Q: What is the target?

A: A DUF2190 family protein from Stomatobaculum longum, possibly just one domain of it. The binder is a nanobody.

Q: Here is the target sequence: MTAMYEMRGEALDYKNETSADIKAGDIVTLGNKRIAVAGSDIDKNEVGAVHVTGVFAMPKKTASDVIAMGVPLFWDATGIALSGTVEAGYAAAASKAGELTVKVKLVG

And the starting nanobody: QVQLQESGGGLVQPGGSLRLSCAASGSLSGFIITGWYRQAPGKQRELVAAISSGGSTDYADSVKGRFTISRDNAKNTVYLQMNSLKPEDTAVYYCTALARRGLKPYWGQGTQVTVSS

Structure prediction before any mutation:
Amino acid sequence: MTAMYEMRGEALDYKNETSADIKAGDIVTLGNKRIAVAGSDIDKNEVGAVHVTGVFAMPKKTASDVIAMGVPLFWDATGIALSGTVEAGYAAAASKAGELTVKVKLVG
Amino acid sequence: QVQLQESGGGLVQPGGSLRLSCAASGSLSGFIITGWYRQAPGKQRELVAAISSGGSTDYADSVKGRFTISRDNAKNTVYLQMNSLKPEDTAVYYCTALARRGLKPYWGQGTQVTVSS
């Protein structure tokens, strides 16, 4: 075993290497694999905390999607989708057709 | 505070067309989703069409191929082009927008569309 406990890991340090300022509550991607939620404003080239656990309301990519509790969810730059390559987590509660958002439980 | 004002409703014959407009008092860039819902008498409000900030569109099955949602960011206006209208499209149509900050939904006052011969 070569793993040593470091921290609880509910939030991670994230360097904003984009061309725009990040605002608290913004969704960011980690290596195009999964999402996190900015815990504070993170100006260009600065380091700030991003949440990798918790439940967050997020916009659906397709408002007509019917999403059952527990369904795996993905982030597609503009909204939460039922398929994709960037993992968001899973639905913390159902989202009916026509509801604009879904509660996403981040996998962390 | 953002205000949404619908226009373009009215009485139209079956098979006719209408174009609804929804003017926002602020920039559309602050909204992740904008769209149209409708509510007929005695029925629940239902999604008609939505358009994301990235341009992806979504339509209720009952209107696919007949209705087109679009937006004009320069005019801060969202449009619903309604073609081949049917009596079952009769409803009050509401503009809605979901703000990025706080994910707060905003609603217009509604505009009546009546499809009758």
């Amino acid at each position: 075993m070569t793993a040593m406990y470091e921290m609880r890991g509910e939030a991670l340090d994230y360097k904003n290497e984009t061309s725009a300022d990040i605002k608290a509550g913004d969704i960011v991607t980690l290596g195009n694999k999964r999402i996190a939620v900015a815990g504070s404003d993170i100006d260009k080239n600065e380091v700030g905390a991003v949440h990798v656990t918790g439940v967050f309301a997020m916009p659906k990519k397709t408002a007509s999607d019917v999403i059952a509790m527990g369904v795996p969810l993905f982030w597609d730059a503009t909204g939460i989708a039922l398929s994709g390559t960037v993992e968001a987590g899973y639905a913390a509660a159902a989202s009916k057709a026509g509801e604009l958002t879904v509660k996403v439980k981040l996998v962390g | 505070q953002v205000q949404l004002q619908e226009s373009g409703g009215g009485l139209v014959q079956p098979g006719g067309s209408l174009r609804l407009s929804c003017a926002a008092s602020g920039s559309l860039s602050g909204f992740i989703i904008t769209g149209w819902y409708r509510q007929a008498p005695g029925k629940q409000r239902e999604l008609v069409a939505a358009i994301s900030s990235g341009g992806s569109t979504d339509y209720a099955d009952s209107v696919k191929g007949r209705f087109t949602i679009s937006r004009d960011n320069a005019k801060n206006t969202v449009y619903l082009q309604m073609n081949s209208l049917k009596p079952e499209d009769t409803a009050v149509y509401y503009c809605t927008a979901l703000a990025r900050r706080g994910l707060k939904p905003y609603w217009g006052q509604g505009t009546q569309v009546t499809v009758s011969s």

Where do they meet?

A: The site takes in the target's strand residues A57 to P59, G79 and T101, and loop residues K60 to S64, T78 and G98 to L100. Numbering runs sequentially along each chain, without an antibody scheme. All structures and binding effects here are computed estimates, untested by experiment.

Q: In the binder's CDR3, L98 packs against target L100 and T101. Is the L98→F variant predicted to enhance binding?

A: No, predicted binding falls, and no reliable pose emerges. The rigid aromatic ring probably fits poorly where leucine sits. The starting design remains the running best.

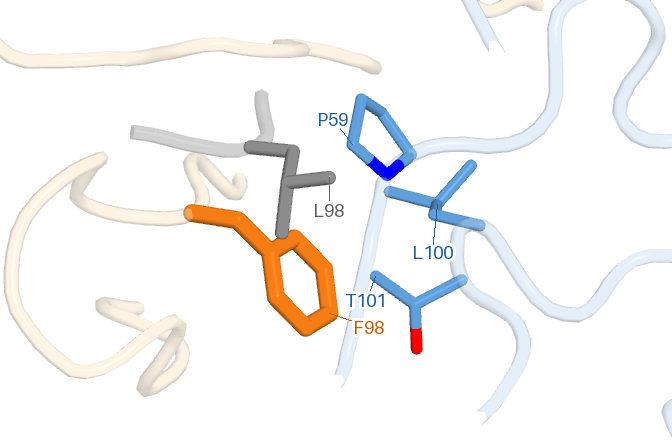
L98→F near target P59, L100 and T101, with the old side chain gray, the new one orange and target residues blue. Here and below, any dashes link polar atoms that lie close in one sampled model; some don't hold up in repeat predictions, and the text doesn't count them.

Q: Binder I32, in CDR1, rests on target P59. Up, down or flat after I32→V?

A: Up, in the model. Valine keeps the P59 contact with one carbon fewer. It may fit more comfortably, though the contacts alone don't explain the gain. This variant becomes the running best.

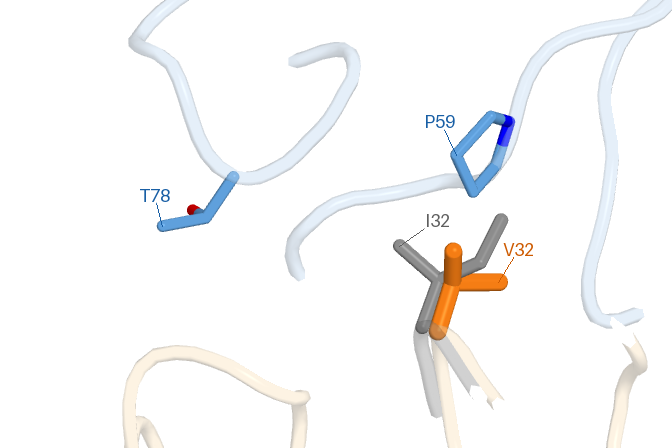
I32→V with target P59 and T78.

Q: Binder S56, in CDR2, only grazes target K61. What does S56→V do?

A: It leaves predicted binding about as is. Valine lies against target K61 and T78, but the added contact brings no clear benefit, so serine stays.

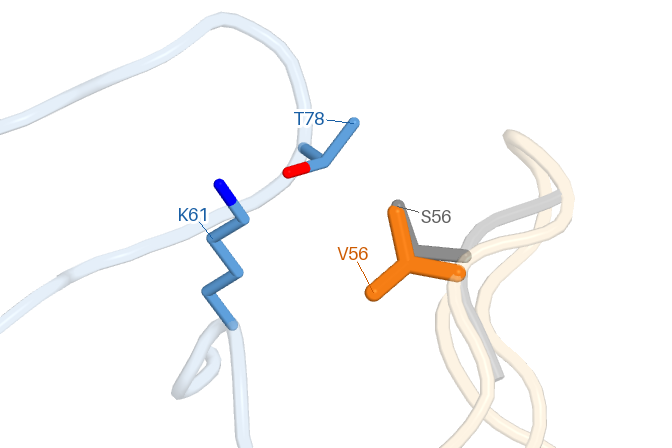
S56→V with target K61 and T78.

Q: Binder S53, also in CDR2, has no lasting contact with the target. How does S53→L rate?

A: Neutral, most likely, for predicted binding. Leucine finds no steady partner either, so its hydrophobic surface presumably goes unused. The running best is unchanged.

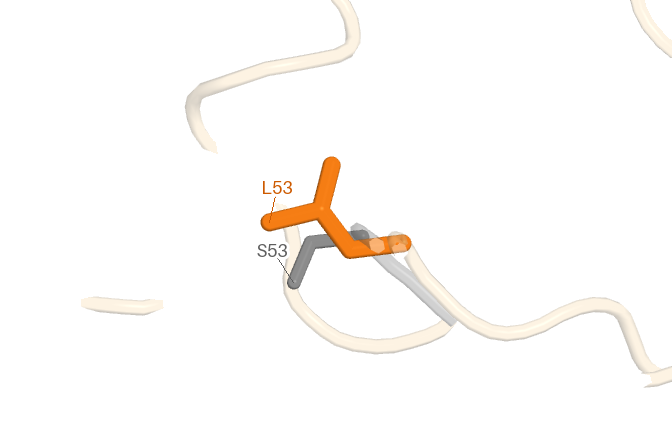
S53→L, with no target residue close enough to be drawn.

Q: Binder G54, in the same loop, brushes target T78. Which way does affinity move with G54→W?

A: Downward, by prediction. Tryptophan does pack against T78, but so large a ring may be awkward for the loop to accommodate. The edit is dropped.

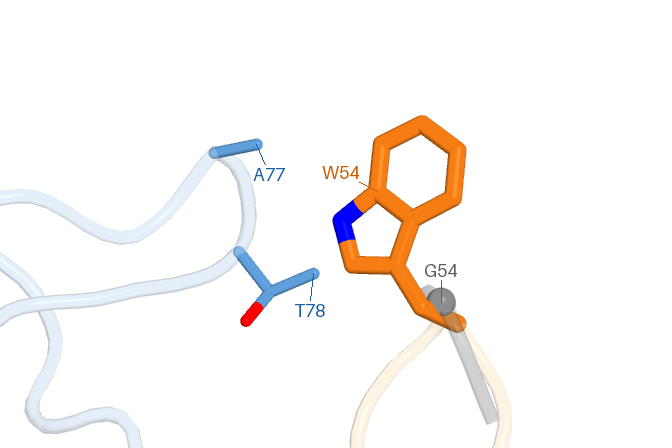
G54→W with target A77 and T78.

Q: Binder D58, in CDR2, lies against target T62 and hydrogen-bonds to the backbone of A63 and S64, as well as to the S64 side chain. Does D58→N reduce the hold?

A: Yes, the predicted hold is greatly reduced, with no dependable pose. Asparagine is nearly the same size, but loses the charge and replaces an accepting oxygen with a donating NH2. The target loop probably favors a carboxylate that can accept several hydrogen bonds at once. Aspartate stays.

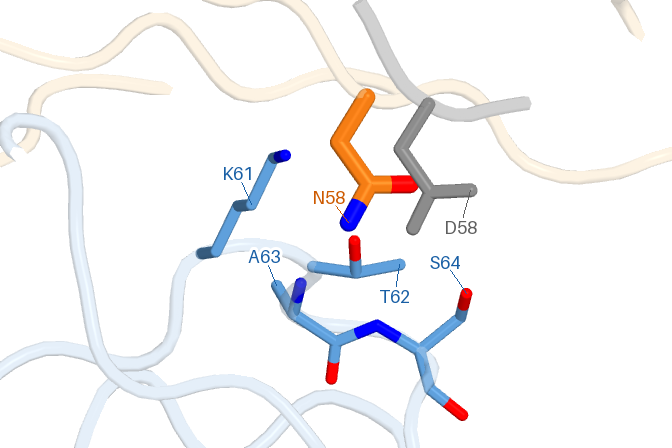
D58→N with target K61, T62, A63 and S64.

Q: Back to binder L98, against target L100 and T101. Does L98→I enhance binding?

A: No, computed binding drops sharply, and the model cannot place the binder with confidence. Isoleucine is just as hydrophobic but branches nearer the backbone, which suggests that shape matters here. Leucine is kept.

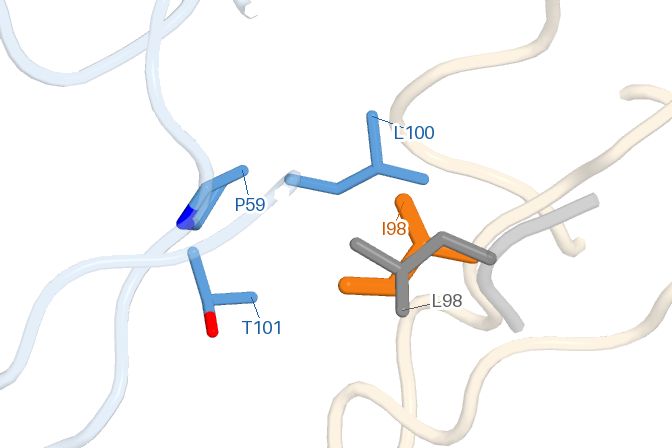
L98→I with target P59, L100 and T101.

Q: Binder L103, in CDR3, covers target A57, M58, P59 and T101. Up, down or flat after L103→S?

A: Far down in the prediction, with no trustworthy pose. A small polar serine probably leaves this largely nonpolar strand surface uncovered. The edit is not kept.

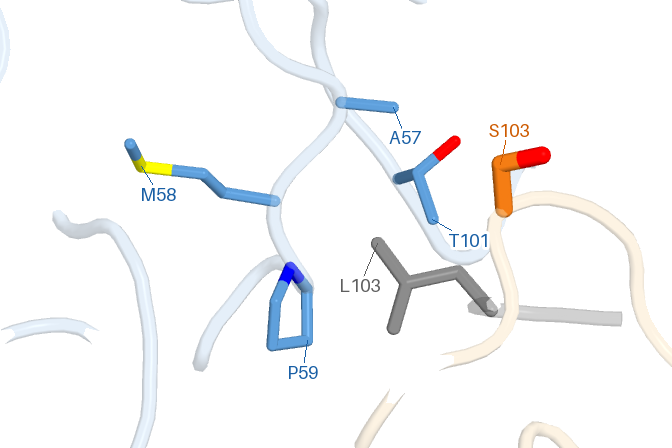
L103→S with target A57, M58, P59 and T101.

Q: Binder P105, in CDR3, makes no consistent target contact. Briefly, how does P105→Q change binding?

A: It greatly boosts predicted binding. Glutamine reaches target L100, although binder L103 loses its contact with T101. The longer side chain may help cover L100, and removing proline may let the loop settle better. This variant is the new running best.

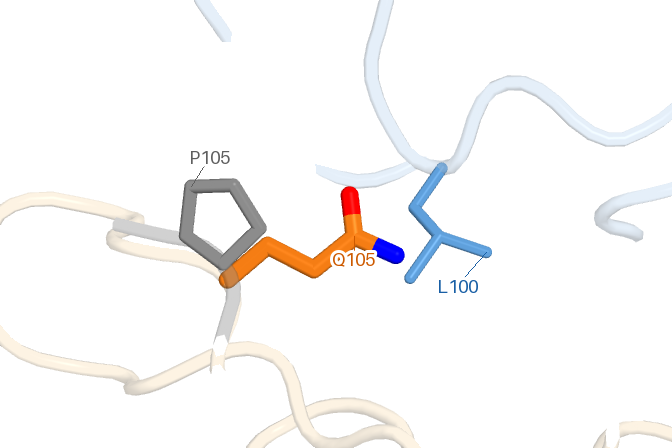
P105→Q with target L100.

Q: Binder G54 lightly touches target T78, and binder L103 now sits on A57, M58 and P59. How do G54→T and L103→M rate together?

A: Harmful to predicted binding, most likely. Threonine packs against T78, but methionine touches only M58 and P59, and binder D58 loses contact with target T62. Thinner coverage of the strand could be responsible, though the two edits can't be separated. Neither is kept.

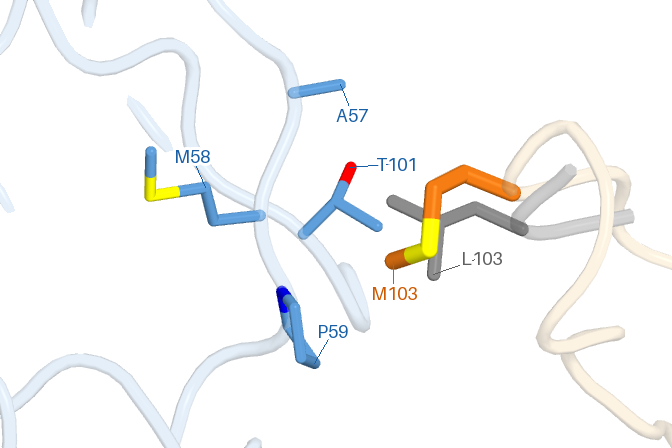
L103→M with target A57, M58, P59 and T101.

Q: Binder A50, in CDR2, skims target A63, while binder L98 meets L100 and T101. Where does affinity go with A50→D plus L98→M?

A: Steeply downward in the model, which finds no convincing pose. Aspartate may put a charge in a tight spot, and methionine may lack leucine's fit. Either could be the cause, and both are dropped.

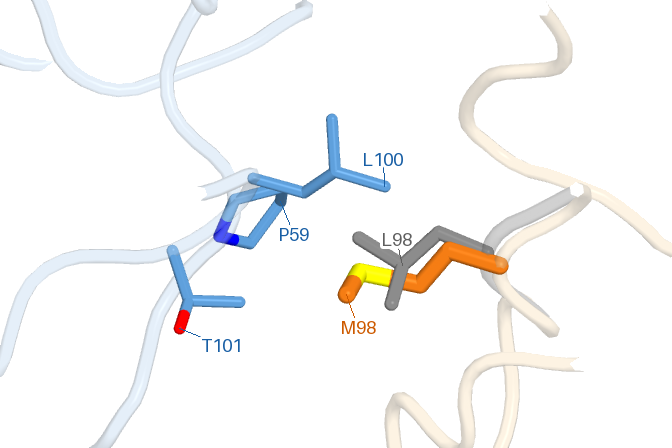
L98→M with target P59, L100 and T101.

Q: In CDR3, binder R101 just reaches target K23 and A24, and binder L103 lies over A57 to P59. Do R101→Y and L103→Y together reduce the hold?

A: Yes, the expected hold is much weaker, and the pose is uncertain. A tyrosine at 103 may crowd the strand, but this variant doesn't isolate either edit. The running best stands.

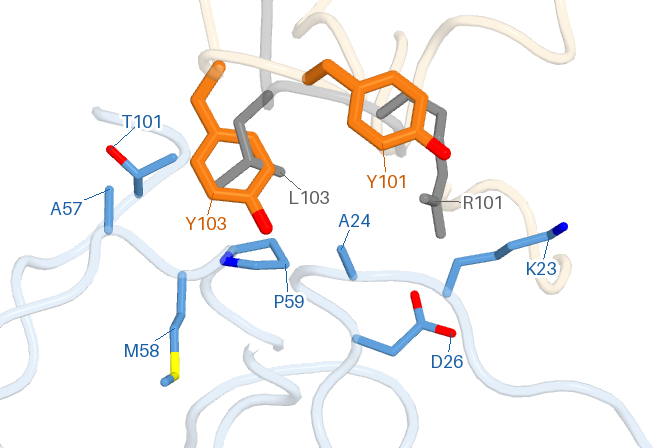
L103→Y and R101→Y with target K23, A24, D26, A57, M58, P59 and T101.

Q: In CDR2, binder S52 has no stable target contact, and binder G54 grazes T78. Does the variant with S52→M and G54→D enhance binding?

A: Yes, predicted binding improves. Methionine packs against target K61 and T78, while aspartate forms a salt bridge with K61 and both touches and hydrogen-bonds to T78. The pair plausibly suits the nonpolar stems and polar tips of those residues, though neither edit can take the credit alone. Both join the running best.

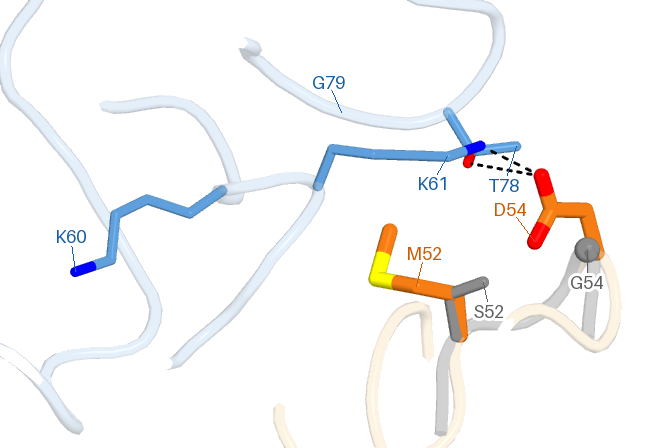
S52→M and G54→D with target K60, K61, T78 and G79.

Q: Binder D58 still touches target T62 and hydrogen-bonds to A63 and S64. Up, down or flat after D58→G?

A: Down, as modeled. Glycine makes no steady contact, and losing those hydrogen bonds is the likely cost. The contacts don't explain why the drop is milder than with asparagine. Aspartate remains.

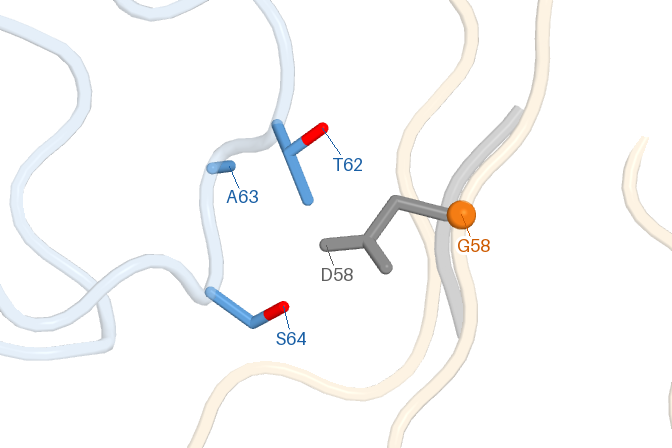
D58→G with target T62, A63 and S64.

Q: Binder S56 has only a glancing contact with target K61. In short, what does S56→N do?

A: It leaves computed binding roughly as is. Asparagine packs against K61 and hydrogen-bonds to its backbone, and binder R101 gains a hydrogen bond to the backbone of target A24. These bonds may merely replace ones to water. The edit is not carried forward.

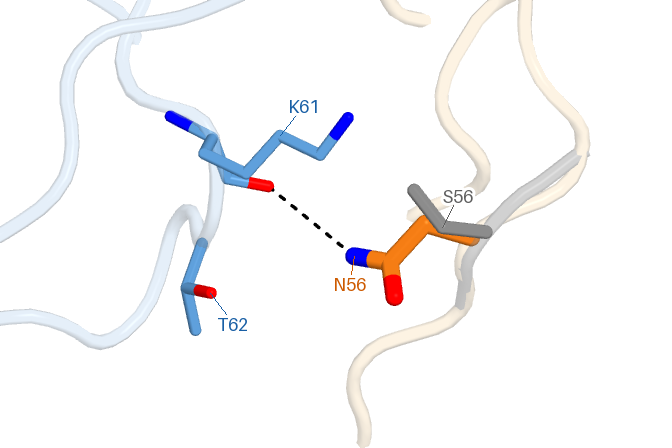
S56→N with target K61 and T62.

Q: Binder L98 rests on target L100 and T101. How does L98→I rate now that the running best has Q105, M52 and D54?

A: Very harmful to predicted binding, most likely. Isoleucine keeps L100 but loses T101, and binder Q105 loses L100, although binder I33 gains target P59. The different branching seems to disturb neighboring packing too. Leucine stays.

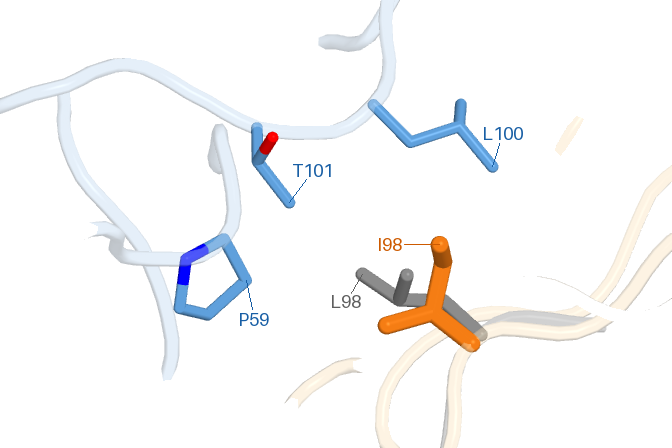
L98→I with target P59, L100 and T101.

Q: Binder D58 sits against target T62, with its hydrogen bonds to A63 and S64. Which direction does affinity take with D58→I?

A: Sharply downward, by prediction, with no credible pose. Isoleucine's side chain cannot hydrogen-bond, and probably presses a nonpolar surface against the loop's polar groups. The edit is dropped.

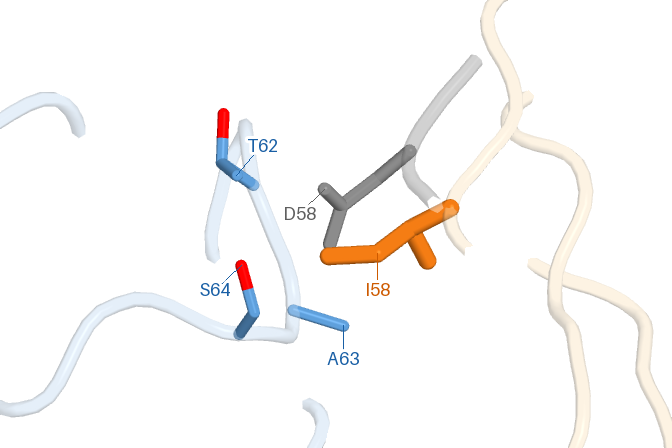
D58→I with target T62, A63 and S64.

Q: Which design is best overall?

A: The one carrying I32→V, P105→Q, S52→M and G54→D. Its predicted binding is far better than the starting design's, and its modeled interface is confident, with binder L103 touching target T101 again.

Its sequence is: QVQLQESGGGLVQPGGSLRLSCAASGSLSGFVITGWYRQAPGKQRELVAAIMSDGSTDYADSVKGRFTISRDNAKNTVYLQMNSLKPEDTAVYYCTALARRGLKQYWGQGTQVTVSS

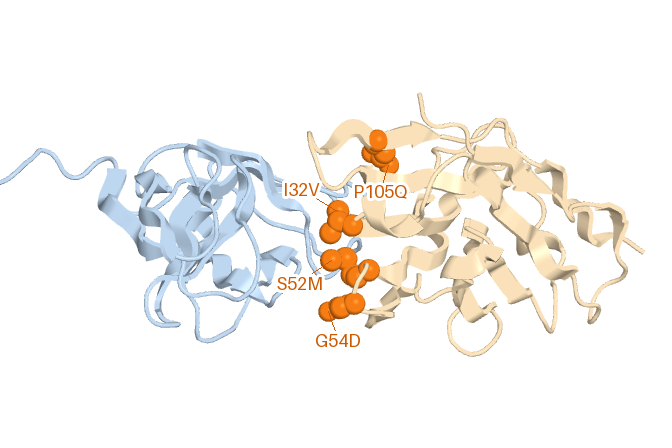
The whole final complex, with the target pale blue, the binder pale orange and side chains that differ from the start as orange spheres.

Q: What does this target want from a binder?

A: The predictions favor well-fitted aliphatic side chains over the target's A57 to P59, L100 and T101. That means leucine at binder positions 98 and 103, with valine at 32 against P59. Glutamine at 105, against L100, gives the largest predicted gain of any single edit.

On the polar side, they favor aspartate at binder 58 to hydrogen-bond with the target's A63 and S64. Target K61 and T78 appear well served by methionine at 52 paired with aspartate at 54. Binder I33 on target L100, framework Y37 on G98, and framework L47 on A63, S64 and G98 complete the interface, though no variant tests them.

The predictions argue against replacing binder D58, even with asparagine, and against reshaping L98, making 103 small and polar, or putting tryptophan at 54. Leucine at 53 and extra contacts from 56 bring no clear predicted gain.